A phenylalanine on an accessible strand was the landmark of this site on a bacterial DUF1795 domain-containing protein, the target for a 63-residue minibinder. All structures and binding outcomes here were computed, so none should be taken as a laboratory measurement.

Target sequence: MKRIATVACILALAGCGKENAVIKESTQSEESPGVGLRRMILATPAGDLSFTPDNEFPKVYGVLTDWRIGERVATIMSLRDGTASLYTTEKFGIIGGQGHESVRQAAVRYVKTAEQFAKTGTPVTEFAYPKNGQVFYYLLAYDSVQLVTGDMTAIERGSDPTRPLFAAAQDVLTELRLITEK

Starting binder: MKKKKLTKKEIKKLRKLFKGFSDKFFLKLLDFFEKYPIKPFDDDDDDPHFVISSDGKYNPFKL

The two are predicted to dock like this:
Amino acid sequence: MKRIATVACILALAGCGKENAVIKESTQSEESPGVGLRRMILATPAGDLSFTPDNEFPKVYGVLTDWRIGERVATIMSLRDGTASLYTTEKFGIIGGQGHESVRQAAVRYVKTAEQFAKTGTPVTEFAYPKNGQVFYYLLAYDSVQLVTGDMTAIERGSDPTRPLFAAAQDVLTELRLITEK
Amino acid sequence: MKKKKLTKKEIKKLRKLFKGFSDKFFLKLLDFFEKYPIKPFDDDDDDPHFVISSDGKYNPFKL
Repeated sequence: MKRIATVACILALAGCGKENAVIKESTQSEESPGVGLRRMILATPAGDLSFTPDNEFPKVYGVLTDWRIGERVATIMSLRDGTASLYTTEKFGIIGGQGHESVRQAAVRYVKTAEQFAKTGTPVTEFAYPKNGQVFYYLLAYDSVQLVTGDMTAIERGSDPTRPLFAAAQDVLTELRLITEK
Repeated sequence: MKKKKLTKKEIKKLRKLFKGFSDKFFLKLLDFFEKYPIKPFDDDDDDPHFVISSDGKYNPFKL
């Protein structure tokens, strides 16, 4: 009984309901662990993760895609070694997905796809969550964090240049879901 | 240090999952998880991934 097409959910996320794009304006008193992990990864230099540029990953070693789902944000994170995690602004998340080969493979493809956007990124030192209708891609370059932005409506229509990166992130999320549904 | 401590078994599983991380960063990760509970998926198994605690209100896989 597969009523909700996973593919349609992936592509139509921004069209869900009238929920405002406003991120929960919580204080620091009950920050979700996913927000903390997202911040920690974004603040960590490549050297602390033992990554240096090579022929396979010359410009970026990781990527985080922040994707708004109603009032919540999901962060799909992968690193060049196949590390894959899901952080959320709620009390749910997944770490260590790279223990599964299907996840590692999707994660590596996702980082390789992000490499193709390294020239379009803008270096940033503050890591805002996207507003309604936006998708933020934080590229973990070896010397900086670079922001690439997408428009959710244009992604759904097929006209946004970042659609391949959104799809690669969704593939990681799909593999993470499959290992958690066993 | 006031949060539930990770077991030695859990730390070994985490080290294996993150063996590519420097020792310095892995220790930062462990310090973080001492503040925020995590657990292996399906407590009784060899499952190689961990779930951050959920109260069941949000799961992007099921929305």

That landmark, target Phe92, began among binder Val51, Asn59, Pro60 and Phe61. Beside it, the binder's second strand paired with the target's strand, with backbone hydrogen bonds from Phe50 to target Ile95 and from Ile52 to target Gly93. Binder Phe21, Phe25, Phe32 and Phe33, in and just before the second helix, covered a hydrophobic surface including target Pro33, Leu37, Met40 and Leu49. This design was the initial running best, and each variant was built on the running best of the moment.

In simulations of the complex, the variant changing binder Phe41 to Leu was predicted to bind less favorably than the running best. The loop phenylalanine had rested against target Thr180 and Lys182, whereas leucine reached only Thr180. A broad ring can lie along the hydrocarbon part of a lysine, and the smaller side chain probably gave up that coverage. Phe41 stayed.

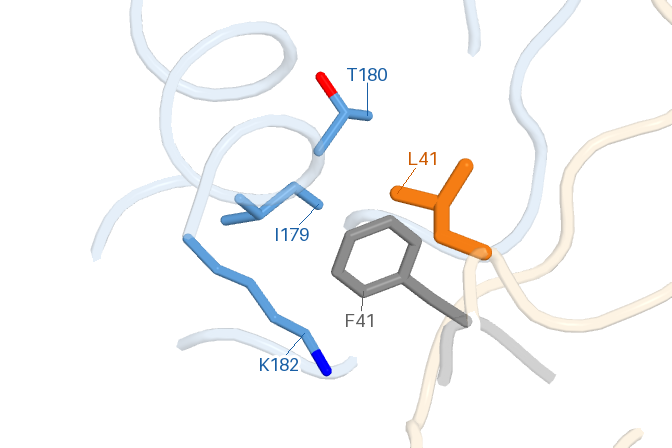
Binder Phe41 to Leu near target Ile179, Thr180 and Lys182, with the old side chain gray, the new one orange and target residues blue. In every panel, a dashed line is a polar contact in that particular model; the text follows the consensus of the predictions, so the two can differ.

With binder Ser54 to Thr applied, predicted binding was roughly maintained. This loop serine had only grazed target Lys91, and threonine found no lasting partner. An extra methyl group at the rim apparently mattered little, and the replacement was not kept.

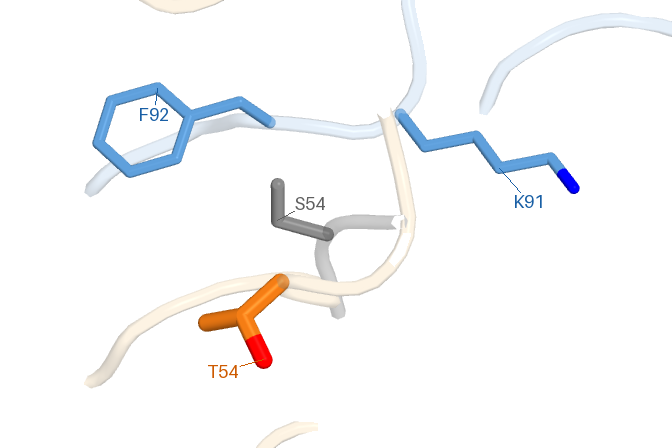
Binder Ser54 to Thr beside target Lys91 and Phe92.

The variant combining binder Phe32 to Ile and Phe50 to Leu was predicted to bind far worse than the running best. Phe32 had covered target Pro33, Gly36 and Leu37, and Phe50 had lain against target Ile95. The variant could not be placed reliably, so its contacts were unknown. A glycine leaves a hollow on a helix that a flat ring can fill, which might explain a need for Phe32, but either replacement could have been responsible. Both were dropped.

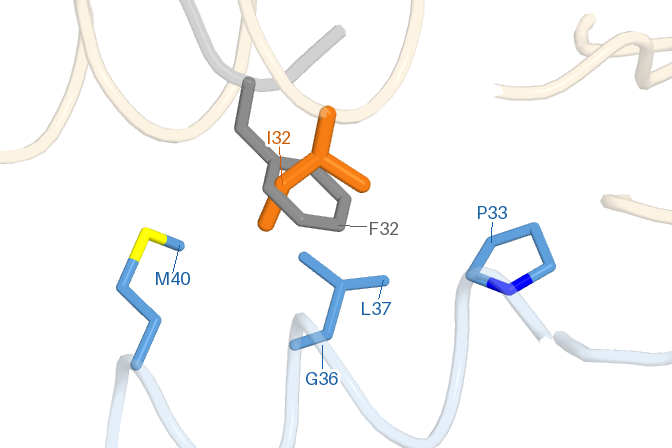
Binder Phe32 to Ile with target Pro33, Gly36, Leu37 and Met40.

Modelled binding by the variant with binder Leu29 to Lys, Asp42 to Ser, Val51 to Phe and Leu63 to Val trailed that of the running best by a wide margin. Val51 had sat against target Phe92, Leu29 had brushed target Leu37 and Met40, Leu63 had skimmed target Ile69, and Asp42 had no regular partner. No dependable arrangement emerged afterward. Crowding at Phe92 and a charge beside a greasy patch were both plausible causes, and none of the four was retained.

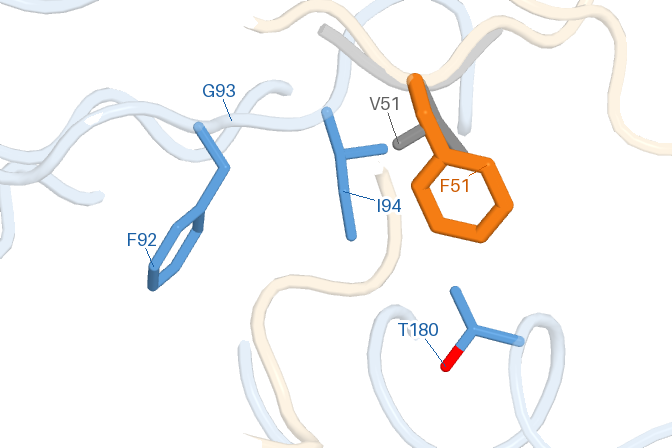
Binder Val51 to Phe with target Phe92, Gly93, Ile94 and Thr180.

When the binder underwent Leu63 to Pro, its complex was predicted to form less readily. The terminal residue lost its faint contact with target Ile69, and binder Phe41 came off target Thr180, although binder Ser22 gained packing against target Asp48. Proline's restricted backbone may have shifted the tail and its neighbors. The running best was unchanged.

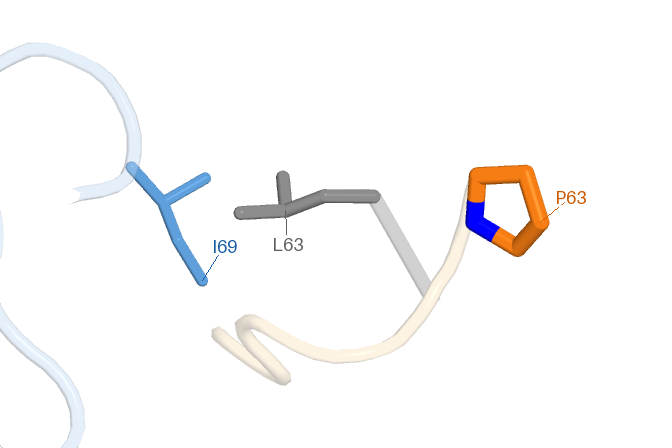
Binder Leu63 to Pro near target Ile69.

In simulations, the variant carrying binder Lys24 to Tyr, Phe41 to Glu, Asp42 to Gln and Ile52 to Phe had less favorable predicted binding than the running best. Phe52 preserved the isoleucine's contacts with target Pro33, Gly93 and Ile95 and added target Gly34, Leu37 and Phe92. However, Tyr24 could not keep the salt bridge to target Asp48, Glu41 lost hold of target Thr180 and Lys182, and position 42 remained unengaged. Losing the Phe41 ring had already hurt alone and probably contributed again. The set was discarded.

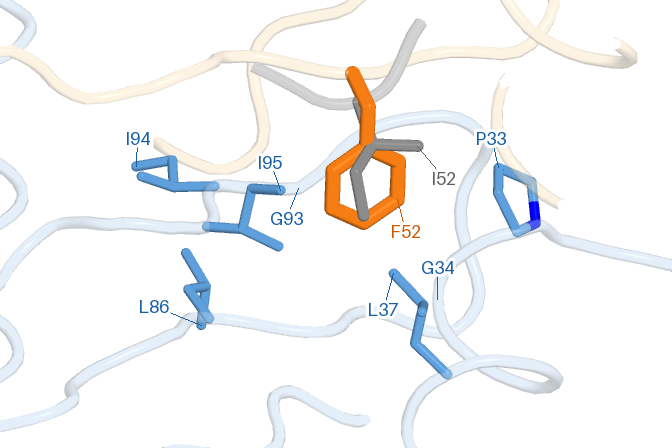
Binder Ile52 to Phe among target Pro33, Gly34, Leu37, Gly93 and Ile95.

With binder Ser22 to His applied, computed binding was reduced. The loop serine had hydrogen-bonded to the backbone of target Asp48. Histidine leaned on Asp48, paired with it backbone to backbone, and also bonded to the backbone of target Gly47. These richer contacts did not explain the decline, and Ser22 stayed.

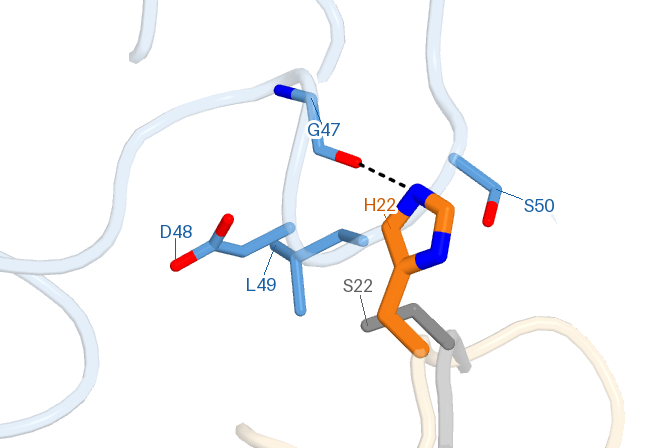
Binder Ser22 to His alongside target Gly47, Asp48, Leu49 and Ser50.

The variant with binder Leu17 to His, Phe25 to Lys, Phe32 to Met and His49 to Tyr was predicted to bind far worse than the running best. Originally, Leu17 had met target Gly96 and Gln98, Phe32 had covered the surface around target Gly36, and His49 had hydrogen-bonded to target His100. Phe25 had nestled among target Met40, Ile41, Thr44 and Leu49, a poor environment for a charged amine. That made Lys25 a reasonable suspect, though without a trustworthy structure or separate tests the blame could not be assigned. All four were dropped.

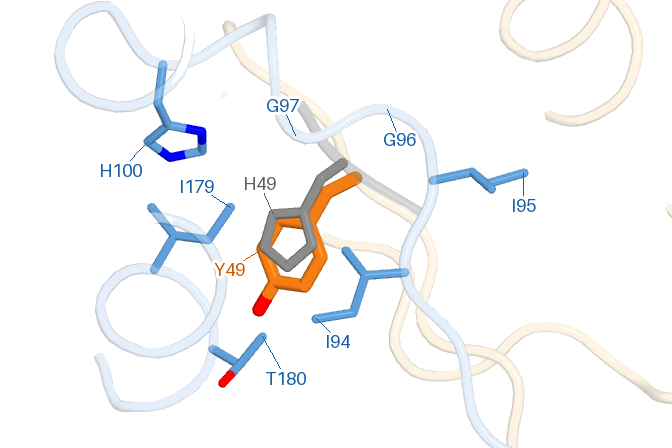
Binder His49 to Tyr with target Ile94, Gly96, His100, Ile179 and Thr180.

Predicted binding by the variant with binder Ile38 to Met, Asp47 to Trp, Ile52 to Ser and Ser54 to Gln fell far behind that of the running best. Asp47 had made a hydrogen bond to target His100 and a salt bridge to target Lys182, while Ile38 and Ser54 had been marginal. The new geometry was uncertain. Tryptophan removed the charge, and serine at 52 offered little to target Pro33 and Ile95, so either might have unsettled the interface. Nothing was carried forward.

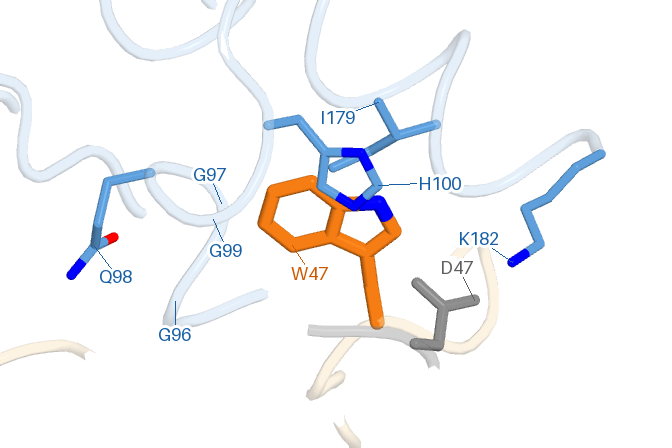
Binder Asp47 to Trp, overlaid on the earlier design's pose, near target Gly99, His100, Ile179 and Lys182.

When the binder underwent Phe32 to Trp and Tyr36 to Leu, its complex was expected to form far less readily. Both original rings had rested on target Pro33, and no convincing placement was found for the variant. Tryptophan may have been too bulky for the hollow at target Gly36, or leucine may have been a poorer partner for the proline. Neither was kept.

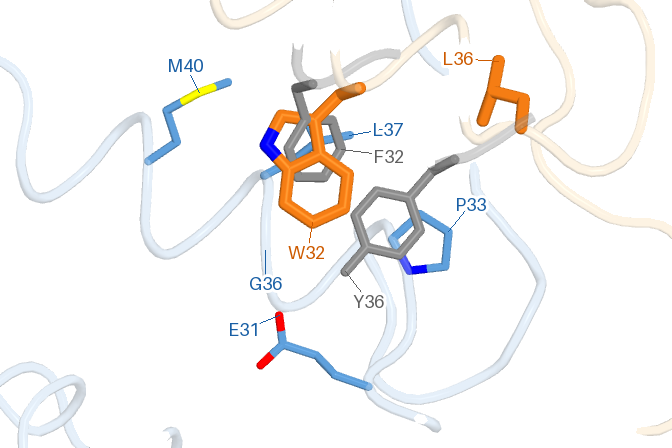
Binder Phe32 to Trp and Tyr36 to Leu near target Glu31, Pro33, Gly36, Leu37 and Met40.

In simulations, the variant changing binder Ile52 to Val was predicted to bind more favorably than the running best. Valine kept the backbone bond to target Gly93 and the packing on target Pro33, but no longer pressed against Gly93 or target Ile95. Binder Phe18, Gly20 and Ser22 gained contacts with target Gly96, Ser50 and Asp48, respectively, while binder Phe33 left target Leu37 and binder Asn59 left target Phe92. Valine retains the branching that suits a strand with one carbon fewer, which perhaps let the binder seat more comfortably. This variant became the running best.

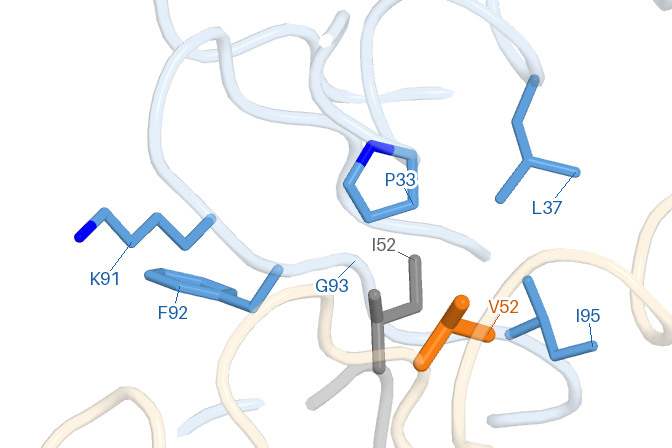
Binder Ile52 to Val among target Pro33, Leu37, Phe92, Gly93 and Ile95.

With binder Phe18 to Tyr, Glu34 to Lys, Asp47 to Asn and Leu63 to Phe applied, predicted binding was enhanced. In the first helix, Phe18 had lain against target Ile95 and Gly96, whereas tyrosine hydrogen-bonded to the Gly96 backbone. Asn47 stayed against target Gly99, and positions 34 and 63 had no lasting partner before or after. Binder Lys24 also regained its salt bridge to target Asp48. A hydroxyl suits the exposed backbone of a glycine and may have helped, but it was not tested alone. All four entered the running best.

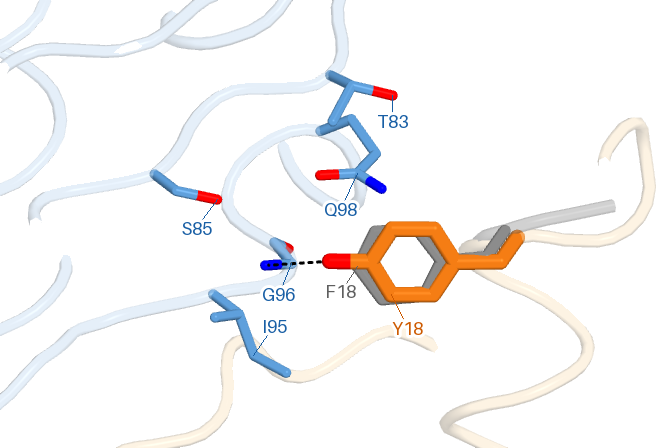
Binder Phe18 to Tyr near target Thr83, Ser85, Ile95, Gly96 and Gln98.

The variant with binder Lys4 to Arg and Pro37 to Tyr was predicted to bind better than the running best. Neither position engaged the target steadily before or after, so direct contacts did not explain the gain. Neighboring binder Tyr36 reached target Ser32, while the Lys24 salt bridge and a contact between binder Ser54 and target Pro33 disappeared. Removing proline from the first strand possibly relaxed the backbone, though Arg4 could also have contributed. Both were carried forward.

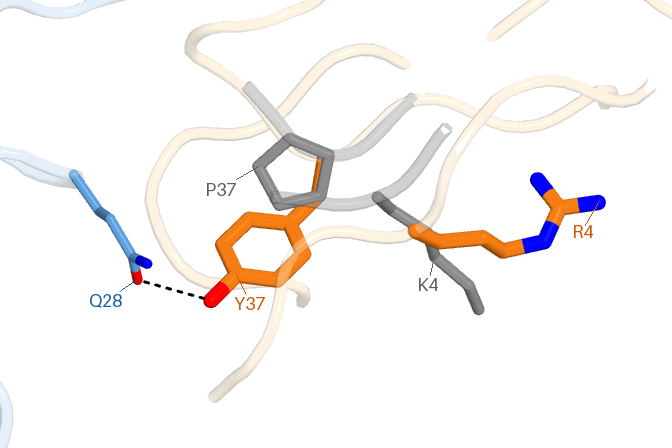
Binder Pro37 to Tyr and Lys4 to Arg, with the old binder overlaid on the new pose and target Gln28 shown.

Modelled binding by the variant changing binder Tyr37 to Glu resembled that of the running best. Neither side chain held a persistent target contact, although binder Phe41 slipped off target Lys182. Tolerance of such different chemistry suggested that the preceding gain had not depended on the tyrosine ring. Tyr37 stayed.

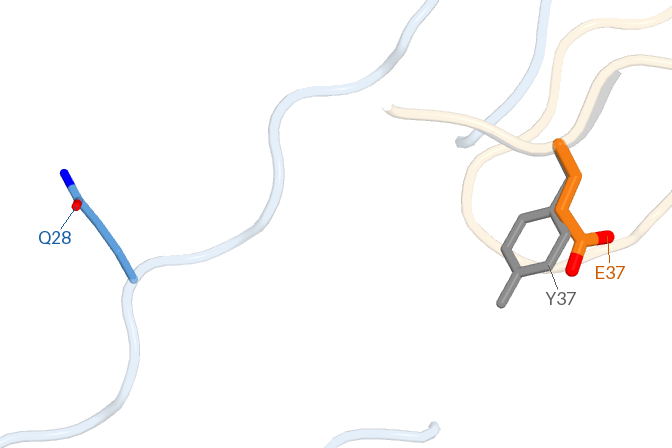
Binder Tyr37 to Glu with target Gln28.

When the binder underwent Tyr18 to Arg, Phe32 to Tyr, Ile38 to Trp and Lys62 to Gly, its complex was predicted to form far less readily. Tyr18 had bonded to target Gly96, and Phe32 had covered target Pro33, Gly36, Leu37 and Met40. Ile38 had just brushed target Ile95, and Lys62 had been unengaged. The new contacts could not be established. Burying a hydroxyl at 32 was one possible cause, losing Tyr18 another, and the set was discarded.

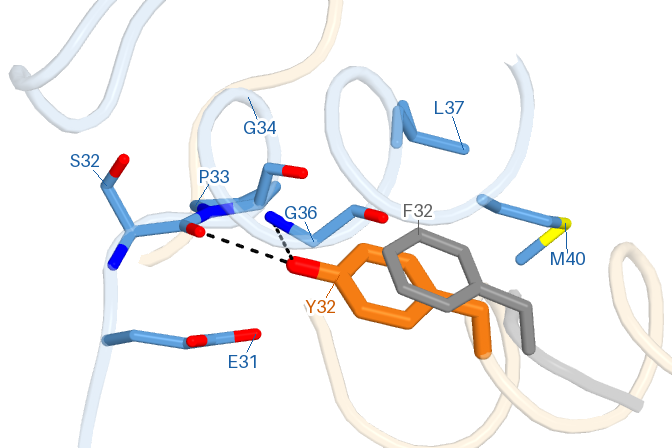
Binder Phe32 to Tyr among target Pro33, Gly36, Leu37 and Met40.

The overall best design therefore carried Lys4 to Arg, Phe18 to Tyr, Glu34 to Lys, Pro37 to Tyr, Asp47 to Asn, Ile52 to Val and Leu63 to Phe. Its predicted binding was far better than at the start, and its interface was modelled with confidence.

Final binder: MKKRKLTKKEIKKLRKLYKGFSDKFFLKLLDFFKKYYIKPFDDDDDNPHFVVSSDGKYNPFKF

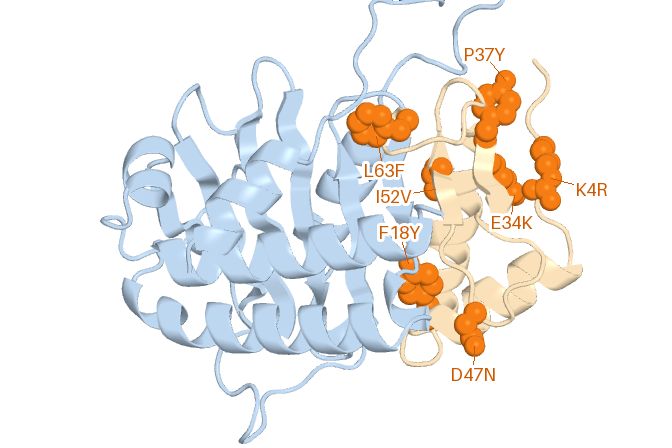
The whole final complex, with the target pale blue, the binder pale orange and side chains that differ from the start as orange spheres.

For this target, the predictions favored a paired strand flanked by aromatic side chains. Binder Phe50 and Val52 made the pairing, and the compact, branched valine was the only replacement that helped in isolation. On one side, binder Phe21, Phe25, Phe32, Phe33 and Tyr36 covered the hydrophobic surface from target Pro33 to Leu49. On the other, binder Pro60 met target Phe92, Phe61 lay among target Leu86, Leu173 and Leu176, and Phe41 spanned target Thr180 and Lys182. At the edges, the favored design offered hydrogen bonds to the target's backbone from Tyr18, Ser22 and Ser54.

The predictions disfavored leucine at binder position 41, histidine at 22 and proline at 63. Every variant that replaced Phe32 or put lysine at 25 or 29 fared far worse, though always alongside other replacements, so the safer choice was to keep that face hydrophobic and its phenylalanines intact.